The target surface covered by this binder is a largely nonpolar helical face, bordered by strand and loop residues from near the start of the chain. It belongs to a DUF1257 domain-containing protein from Cyanophyceae, and the sequence shown may be just one domain. The binder is a nanobody of 122 residues, numbered sequentially rather than by an antibody scheme. All structures and outcomes here are computed predictions, and none has been measured.

Target: MSHFQTLRSKLTDIELLKTCLRELGITVQTNTEVRGAGCQRIQADVVAVLEGGYDIGWSRNPNGSLDLVADLWGVASKHNIAELMSSINQKYMLNKTLTAIQQPGLQHARVQVMMQS

Starting binder: QVQLQESGGGLVQPGGSLTLSCAASGYTDDIFSMGWFRQAPGKENEGVAAIDFSSGSTTYADSVKGRFTISRDNAKDTVYLRMNSLKPEDTAIYYCASLVEGPNYVLPLFYWGQGTQVTVSS

The predicted pose of the binder on its target:
């Protein structure tokens, strides 16, 4: 508890998040542990694997909400976390907006590209 | 949208004490945690202490446990770092930092202050 923070994020498309992380050059793993201080570990559905021994993870709760799970102060001790969080937020929102402007229709002209479902 | 102002740094002899403060202003309703980092010459940033606003839980770097105490005035967006038994290796620029949630962000945002110098030397 005192080392890991669990926060509900506004994330609605975890597959898009994985794509955004990879575009930023961040290693992504799935269904693995988030590294925290010392030997502390917590399971997550998606993990952004960072250098320095601290990671950031995301998991869906049984009630359908998405949690961010990380030792965020540990991450900040090794990385420019302000820049990292801002970059992920910006890329996710941009890519989500680009996906939303496509319209449903036939496969080649009017099919909605569903990156979130 | 959050501004952080540190104060309380200075020059102190080994074994001495200082208390740093950090006042948050601007759009502060969504701050959920604040903490302190430090950067010594030629070294990477080191997390020093952090406090969670909801639970009151605190965390400390091993190098400062038992000597430093982070606290918050529950009615204010101000945190303090009380530093006792200071050593030359505590010499660094100390930065206040905050974690902020917002309706337009999928991840929390991280804000830094400008830093305050602490020098421990005889």
């Amino acid at each position: 508890m005192s080392h890991f923070q669990t926060l509900r994020s506004k994330l609605t498309d975890i597959e898009l998040l994985k794509t955004c992380l990879r575009e930023l050059g961040i290693t992504v793993q799935t269904n693995t542990e988030v590294r925290g201080a010392g030997c502390q570990r917590i399971q997550a559905d998606v993990v952004a694997v960072l250098e320095g021994g601290y990671d950031i993870g995301w998991s869906r709760n049984p009630n359908g909400s998405l949690d961010l799970v990380a030792d965020l102060w540990g991450v900040a001790s090794k990385h420019n976390i302000a820049e990292l969080m801002s970059s992920i937020n910006q890329k996710y929102m941009l890519n989500k907006t680009l996906t939303a402007i496509q319209q449903p229709g036939l496969q080649h002209a009017r099919v909605q590209v569903m990156m979130q479902s | 949208q959050v501004q952080l102002q540190e104060s309380g740094g200075g020059l102190v002899q080994p074994g001495g004490s200082l208390t740093l403060s950090c006042a948050a202003s601007g759009y502060t309703d969504d701050i959920f945690s604040m903490g302190w980092f430090r950067q010594a010459p030629g070294k990477e940033n080191e997390g020093v202490a952090a406090i969670d606003f909801s639970s009151g839980s605190t965390t400390y770097a091993d190098s400062v446990k038992g000597r430093f105490t982070i606290s918050r005035d529950n009615a204010k967006d101000t945190v303090y770092l009380r530093m006792n038994s200071l050593k030359p290796e505590d010499t660094a620029i100390y930065y206040c930092a905050s974690l902020v949630e917002g309706p337009n962000y999928v991840l929390p945002l991280f804000y830094w202050g400008q830093g305050t110098q602490v020098t421990v030397s005889s």

At the outset, the binder's CDR3 loop supplies most of the contacts, helped by CDR1, CDR2 and the framework. Each trial edits the best design so far, called the parent sequence, and is compared with it.

Say we engineer L107I into the binder's CDR3. Is the prediction a gain, a loss, or no real change in binding?

Result: A loss. The binder's Leu107 rests against the target's Trp58, Met85 and Ile88, and its backbone hydrogen-bonds to Asn89. With isoleucine, the model cannot place the binder reliably. Isoleucine is equally large but branches nearer the backbone, which may suit this particular parent sequence poorly.

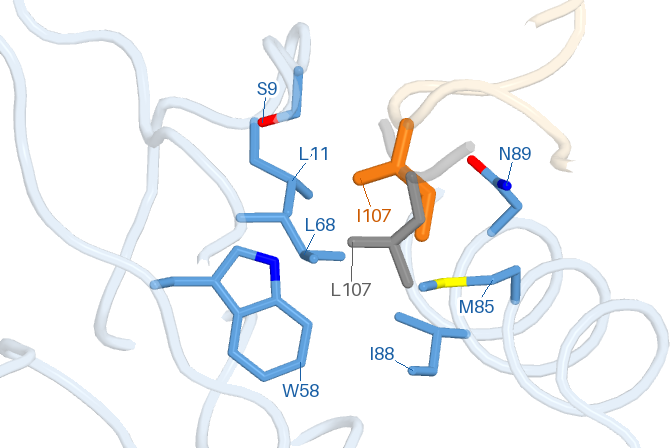
L107I near target Trp58, Met85, Ile88 and Asn89, with the old side chain gray, the new one orange and target residues blue. Dashes in these pictures mark polar contacts in a single prediction; the text counts only contacts that most of the models share.

How does predicted affinity change with V106G, also in CDR3?

Result: It falls. The binder's Val106 touches the target's Lys10, Leu11, Asn89 and Tyr92, with backbone hydrogen bonds to Lys10 and Asn89. The glycine variant has no dependable binding position. Glycine removes the side chain and loosens the backbone, probably undermining both kinds of contact.

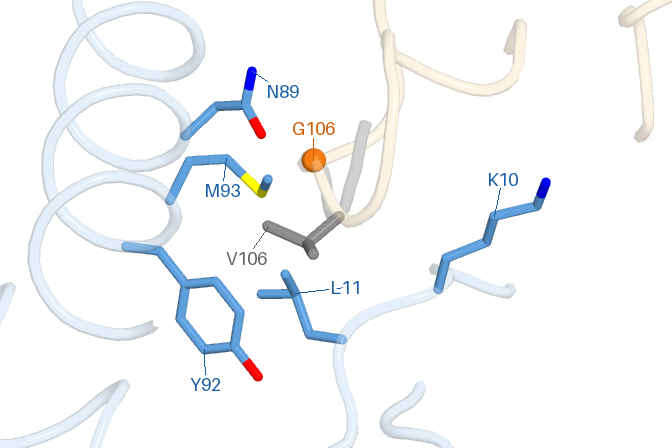
V106G beside target Lys10, Leu11, Asn89 and Tyr92.

How is modelled binding affected by Y105W in CDR3?

Result: Negatively. The binder's Tyr105 lies against the target's Asn89, whereas tryptophan leaves the arrangement of the complex uncertain. A bulkier ring may be hard to accommodate beside this polar helix residue.

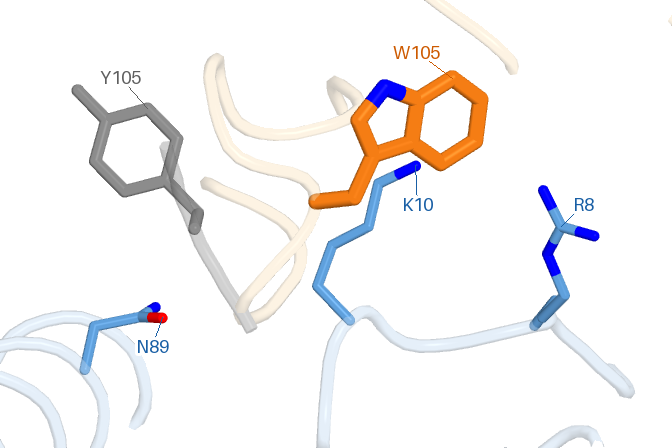
Y105W laid onto the earlier design's pose, near target Arg8, Lys10 and Asn89.

Suppose we put L99G into CDR3. Should we expect a gain, a loss, or little change?

Result: A predicted loss. The binder's Leu99 makes a nonpolar contact with the target's Leu72, and with glycine no convincing complex emerges. Losing that leucine pairing plausibly leaves a gap and a floppier loop.

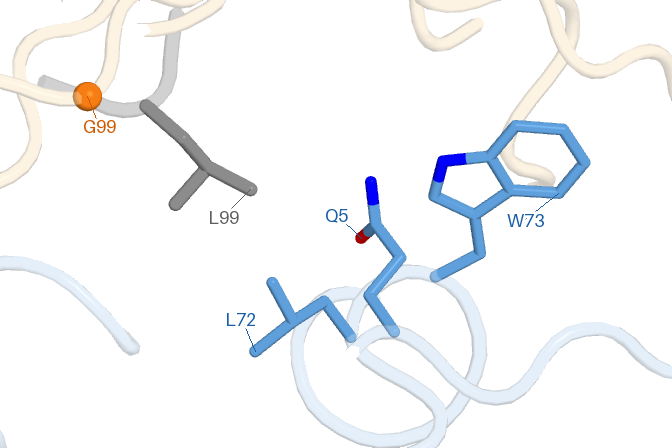
L99G near target Gln5, Leu72 and Trp73.

What happens to predicted affinity with Y105E?

Result: It rises, and Y105E enters the parent sequence. The binder's Glu105 touches the target's Asn89 just as tyrosine does, so a ring is unnecessary here. Elsewhere, binder Phe32 gains contact with target Arg8, and binder Thr59 with Met1 and His3. A flexible, polar side chain may let the binder settle better, though the local contact does not explain the gain.

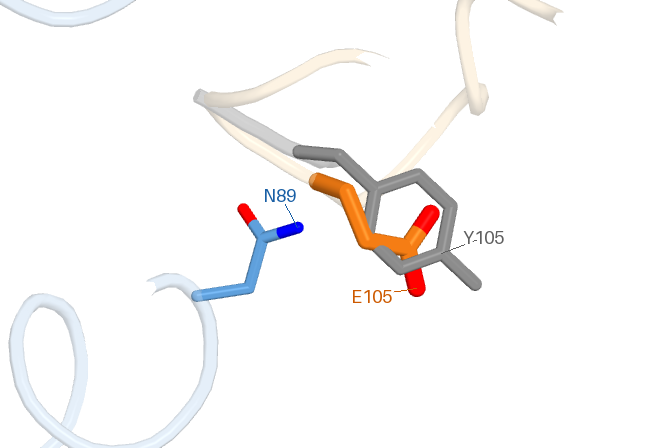
Y105E beside target Asn89.

How does V106S affect computed binding?

Result: Very negatively. The binder's Val106 sits against the target's Lys10, Leu11 and Tyr92, and with serine the model finds no trustworthy placement. Serine is probably too small and polar for these leucine and tyrosine neighbors.

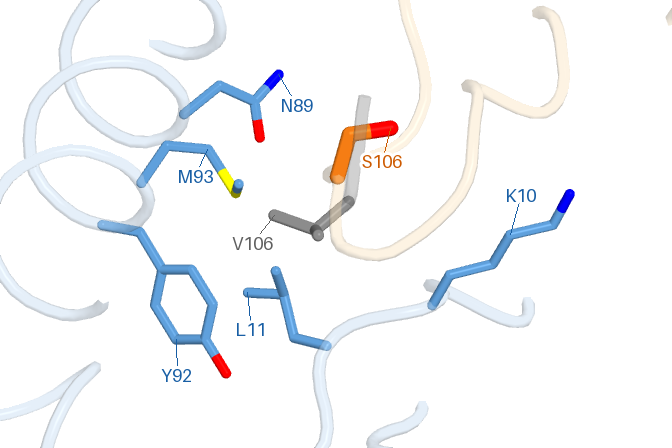
V106S among target Lys10, Leu11, Asn89 and Tyr92.

Say we try V106L instead. Is the forecast a gain, a loss, or no real change?

Result: A large predicted loss. Leucine is nonpolar like the binder's valine, yet the contacts with target Lys10, Leu11 and Tyr92 give way to an unresolved complex. Nonpolar character alone seems insufficient, and leucine's forked end may be the wrong shape.

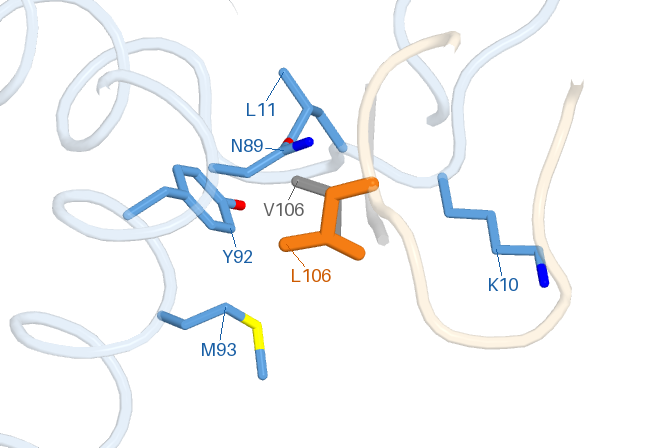
V106L near target Lys10, Leu11, Tyr92 and Met93.

Which way does predicted affinity move with F110Y in CDR3?

Result: It falls steeply. The binder's Phe110 nestles among the target's Trp73, Ala76, Ile81 and Ala82, while the tyrosine variant cannot be positioned with confidence. The added hydroxyl may find no hydrogen-bond partner in this greasy patch.

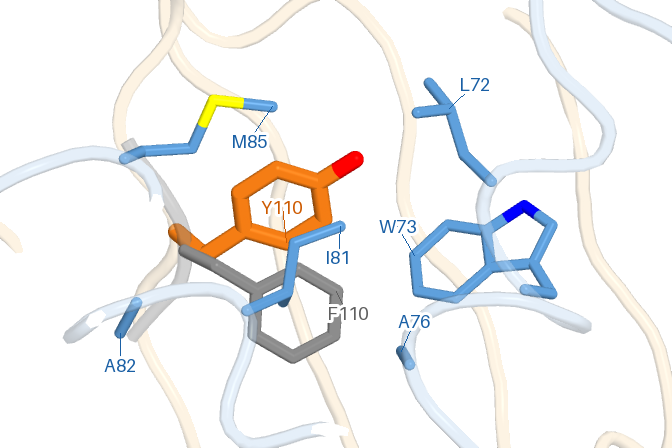
F110Y among target Trp73, Ala76, Ile81 and Ala82.

How is modelled binding affected by L107I, now that the parent sequence carries Glu105?

Result: Positively, and the edit is kept. The binder's Ile107 gives up leucine's contact with target Trp58 but retains Leu11, Met85, Ile88 and Asn89, including the backbone hydrogen bond to Asn89. Next door, binder Val106 gains a backbone hydrogen bond to target Leu11. The same edit loses when position 105 is tyrosine, so its value appears to depend on the surrounding loop.

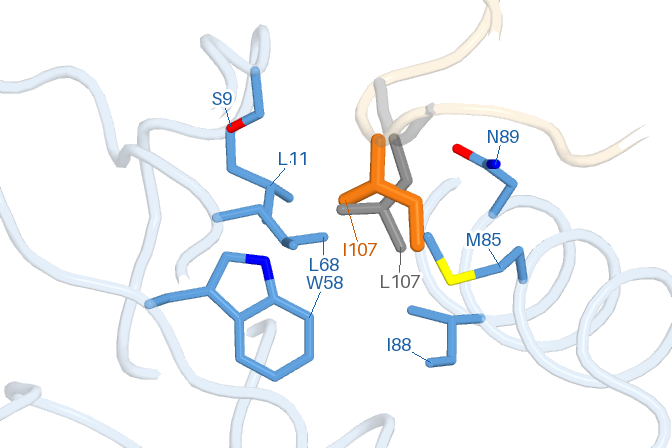
L107I near target Leu11, Trp58, Met85, Ile88 and Asn89.

If we build in V106N, is the predicted effect a gain, a loss, or neither?

Result: A large loss. The binder's Val106 now hydrogen-bonds through its backbone to target Lys10, Leu11 and Asn89, and leans on Tyr92. Asparagine yields no reliable complex. As with serine, a polar group seems unwelcome beside Leu11 and Tyr92.

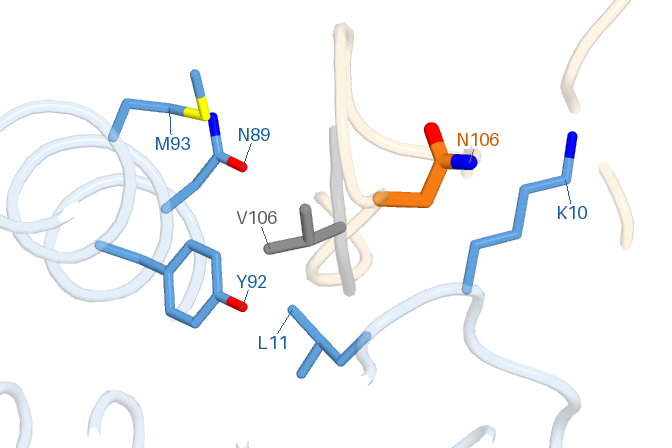
V106N beside target Lys10, Leu11, Asn89 and Tyr92.

Describe the change in predicted affinity from S33E in CDR1.

Result: It rises, and S33E is carried forward. The binder's Ser33 hydrogen-bonds only to the target's Gln5. Glutamate keeps that bond and also touches and hydrogen-bonds to His3 and Trp73. Its longer reach and carboxylate likely suit these hydrogen-bond donors. The gain comes even though binder Val106 loses its bond to target Leu11, and binder Phe110 its contact with Ala82.

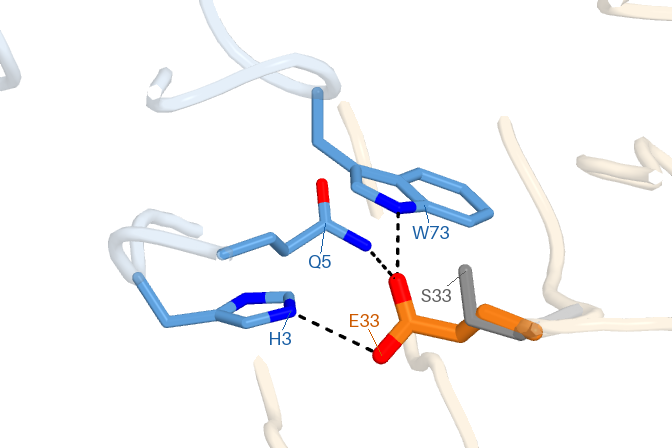
S33E with target His3, Gln5 and Trp73.

What does P108T in CDR3 do to computed binding?

Result: It harms it greatly. The binder's Pro108 lies against the target's Leu7 and Met85, and threonine leaves the binder without a well-defined position. Proline probably supplies both a nonpolar surface and a fixed bend that threonine cannot reproduce.

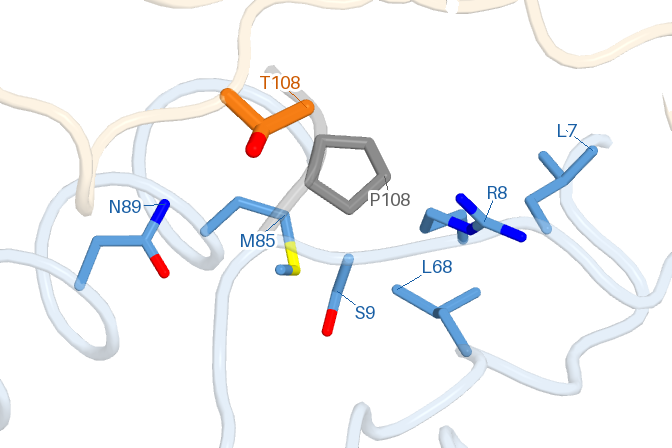
P108T near target Leu7 and Met85.

Say we introduce L109H into CDR3. Does the model predict a gain, a loss, or no real change?

Result: A large loss. The binder's Leu109 only grazes the target's Met85, Ser86 and Asn89. Histidine contacts Ser86 and hydrogen-bonds to Asn89, and binder Phe110 gains Trp73 and Ala82. However, binder Leu99, Glu101 and Pro108 lose their respective contacts with target Leu7, Lys10 and Met85. The new hydrogen bond may come at the price of shifting the loop.

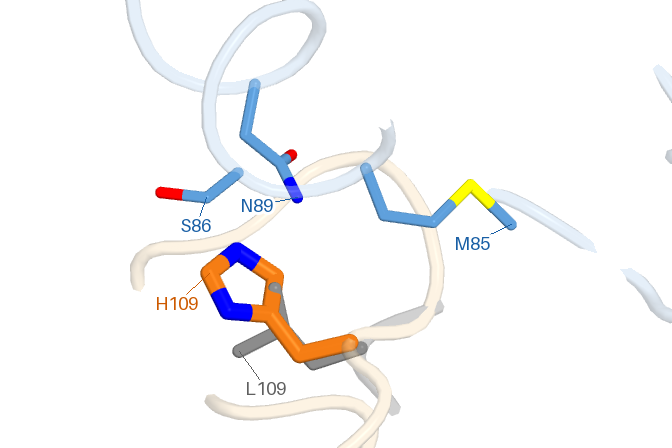
L109H beside target Met85, Ser86 and Asn89.

How does predicted affinity respond to G102P in CDR3?

Result: It falls sharply. Proline preserves the backbone hydrogen bond from binder position 102 to the target's Lys10, and contacts appear elsewhere with target Lys78, Ala82 and Asn89. But binder Phe32 loses Arg8, Leu99 loses Leu7, and Glu33 loses its hydrogen bond to His3. A rigid proline may reshape the loop and draw the binder away from the target's N-terminal stretch.

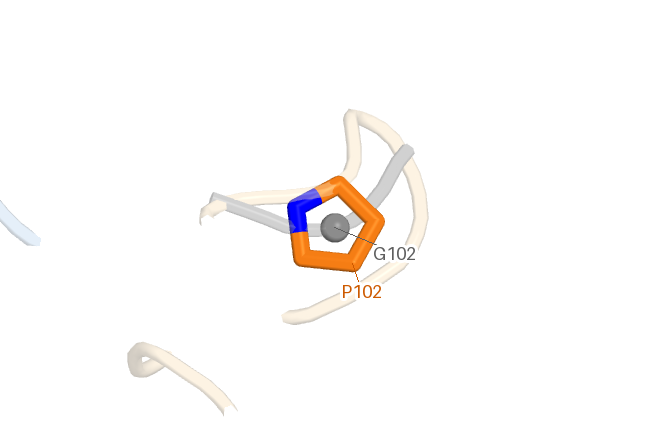
G102P, with no target residue close enough to be drawn.

How is modelled binding affected by T59S/F110V, in CDR2 and CDR3 respectively?

Result: Very negatively. The binder's Thr59 touches the target's Met1 and His3, while its Phe110 touches Ala76 and Ile81. With both shortened, no credible complex is found. Each edit removes nonpolar surface, but since they come together, neither can be singled out.

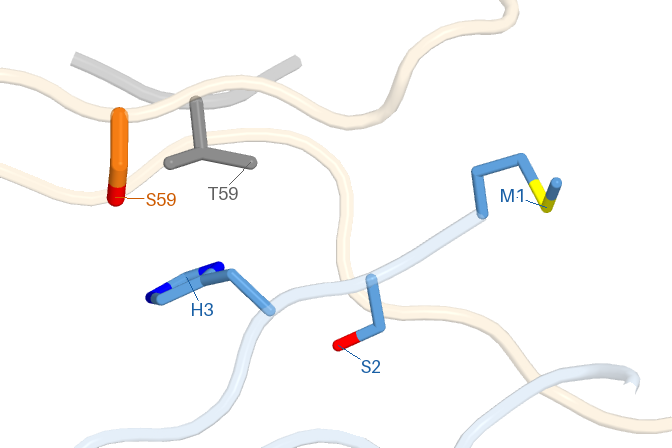
T59S near target Met1, Ser2 and His3.

Suppose we make I107T. Is a gain, a loss, or little change expected?

Result: A large predicted loss. The binder's Thr107 keeps target Met85 and Ile88, exchanges Leu11 for Leu68, and adds hydrogen bonds to Asn89 and the Met85 backbone. Binder Glu105 also gains a bond to Asn89. Meanwhile, binder Phe32 and Glu101 lose their hold on target Arg8, and Leu99 on Leu7. Extra hydrogen bonds apparently cannot compensate for these losses and a more polar residue in a nonpolar site.

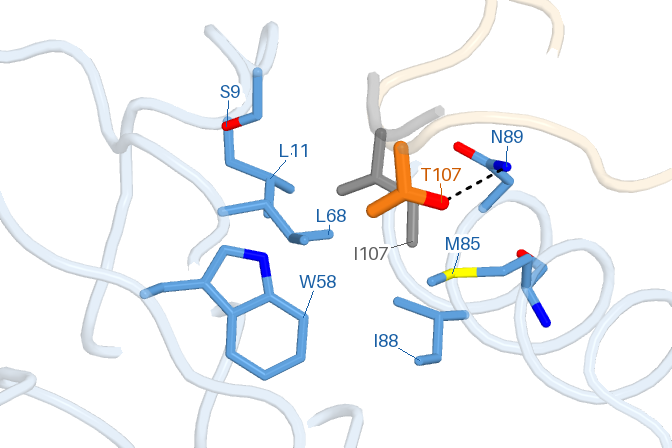
I107T near target Leu11, Leu68, Met85, Ile88 and Asn89.

What is the change in predicted affinity with E101Y in CDR3?

Result: It rises, and E101Y joins the parent sequence. The binder's Glu101 forms a salt bridge with the target's Arg8 and touches Lys10. Tyrosine gives up the bridge, lies along Ser9 and Lys10, and hydrogen-bonds to the Lys10 backbone. Binder Val106 gains target Met93 and Leu109 gains Met85, while Pro108 loses Met85 and the backbone bonds of Gly102 and Ile107 disappear. A broad ring may suit this target loop better than a charge pair does.

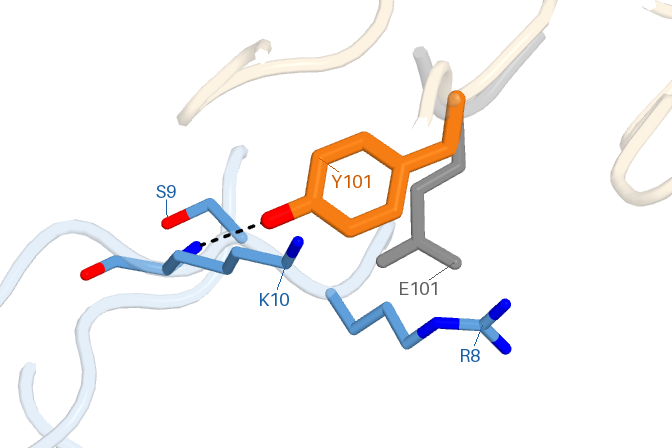
E101Y beside target Arg8, Ser9 and Lys10.

How does V106M/F110W affect computed binding?

Result: Positively, and both edits are kept. The binder's Met106 retains valine's backbone hydrogen bonds and its contacts with target Lys10, Leu11, Tyr92 and Met93, though it no longer presses against Asn89. Binder Trp110 adds Leu72, Trp73 and Ala76 to phenylalanine's Ile81 and Ala82. Unbranched methionine may adapt where leucine cannot, and tryptophan offers more ring surface without tyrosine's hydroxyl. Neither edit is tested alone, so the credit belongs to the pair.

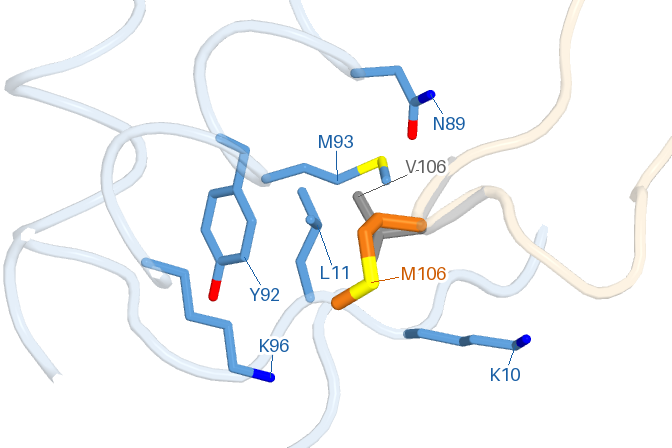
V106M near target Lys10, Leu11, Tyr92 and Met93.

Say we engineer E33I into the binder. Is the prediction a gain, a loss, or no real change?

Result: A large loss. The binder's Glu33 hydrogen-bonds to the target's His3, Gln5 and Trp73, and isoleucine leaves the model unsure where the binder sits. Unlike serine or glutamate, its side chain cannot hydrogen-bond, which probably strands these polar partners.

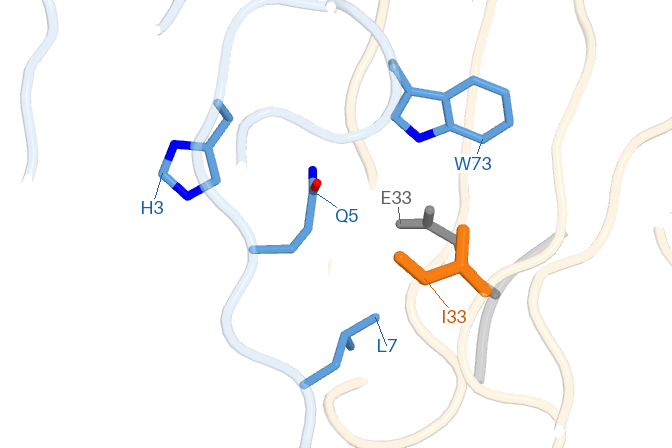
E33I near target His3, Gln5 and Trp73.

The best design overall carries S33E/E101Y/Y105E/V106M/L107I/F110W. It is predicted to bind far better than the starting binder, and its interface is modelled with confidence.

Final binder: QVQLQESGGGLVQPGGSLTLSCAASGYTDDIFEMGWFRQAPGKENEGVAAIDFSSGSTTYADSVKGRFTISRDNAKDTVYLRMNSLKPEDTAIYYCASLVYGPNEMIPLWYWGQGTQVTVSS

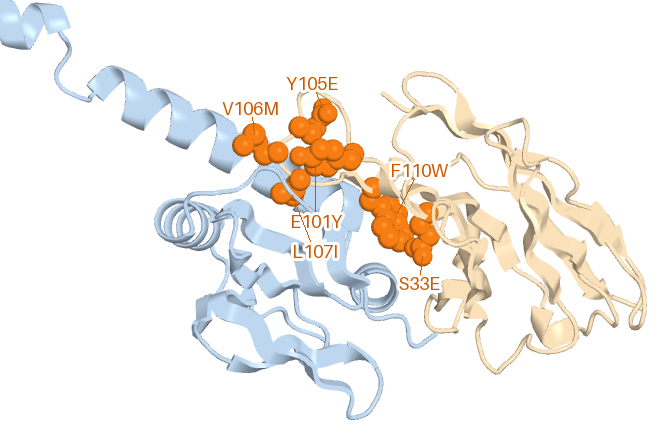
The whole final complex, with the target pale blue, the binder pale orange and side chains that differ from the start as orange spheres.

Against this target, the predictions favor nonpolar side chains of the right shape along the helices. Binder position 106 takes valine or methionine against target Leu11 and Tyr92, with its backbone bonded to Lys10 and Asn89. Position 107 takes isoleucine, given Glu105, against Met85 and Ile88. Position 110 takes phenylalanine or, paired with Met106, tryptophan in the patch around Trp73, Ala76 and Ile81. Binder Leu99, Pro108 and Leu109 extend this nonpolar cover, and Phe37, Ala50 and Ala97 surround target Trp73.

At the polar margins, the predictions favor glutamate at binder position 33 for target His3, Gln5 and Trp73, tyrosine at 101 along Arg8 to Lys10, and glutamate at 105 beside Asn89. They disfavor polar replacements at 106 through 109, leucine at 106, tyrosine at 110, tryptophan at 105, isoleucine at 33, glycine at 99 or 106, and proline at 102. In these models, a new hydrogen bond is a poor trade when it comes with a weaker grip on the target's N-terminal stretch.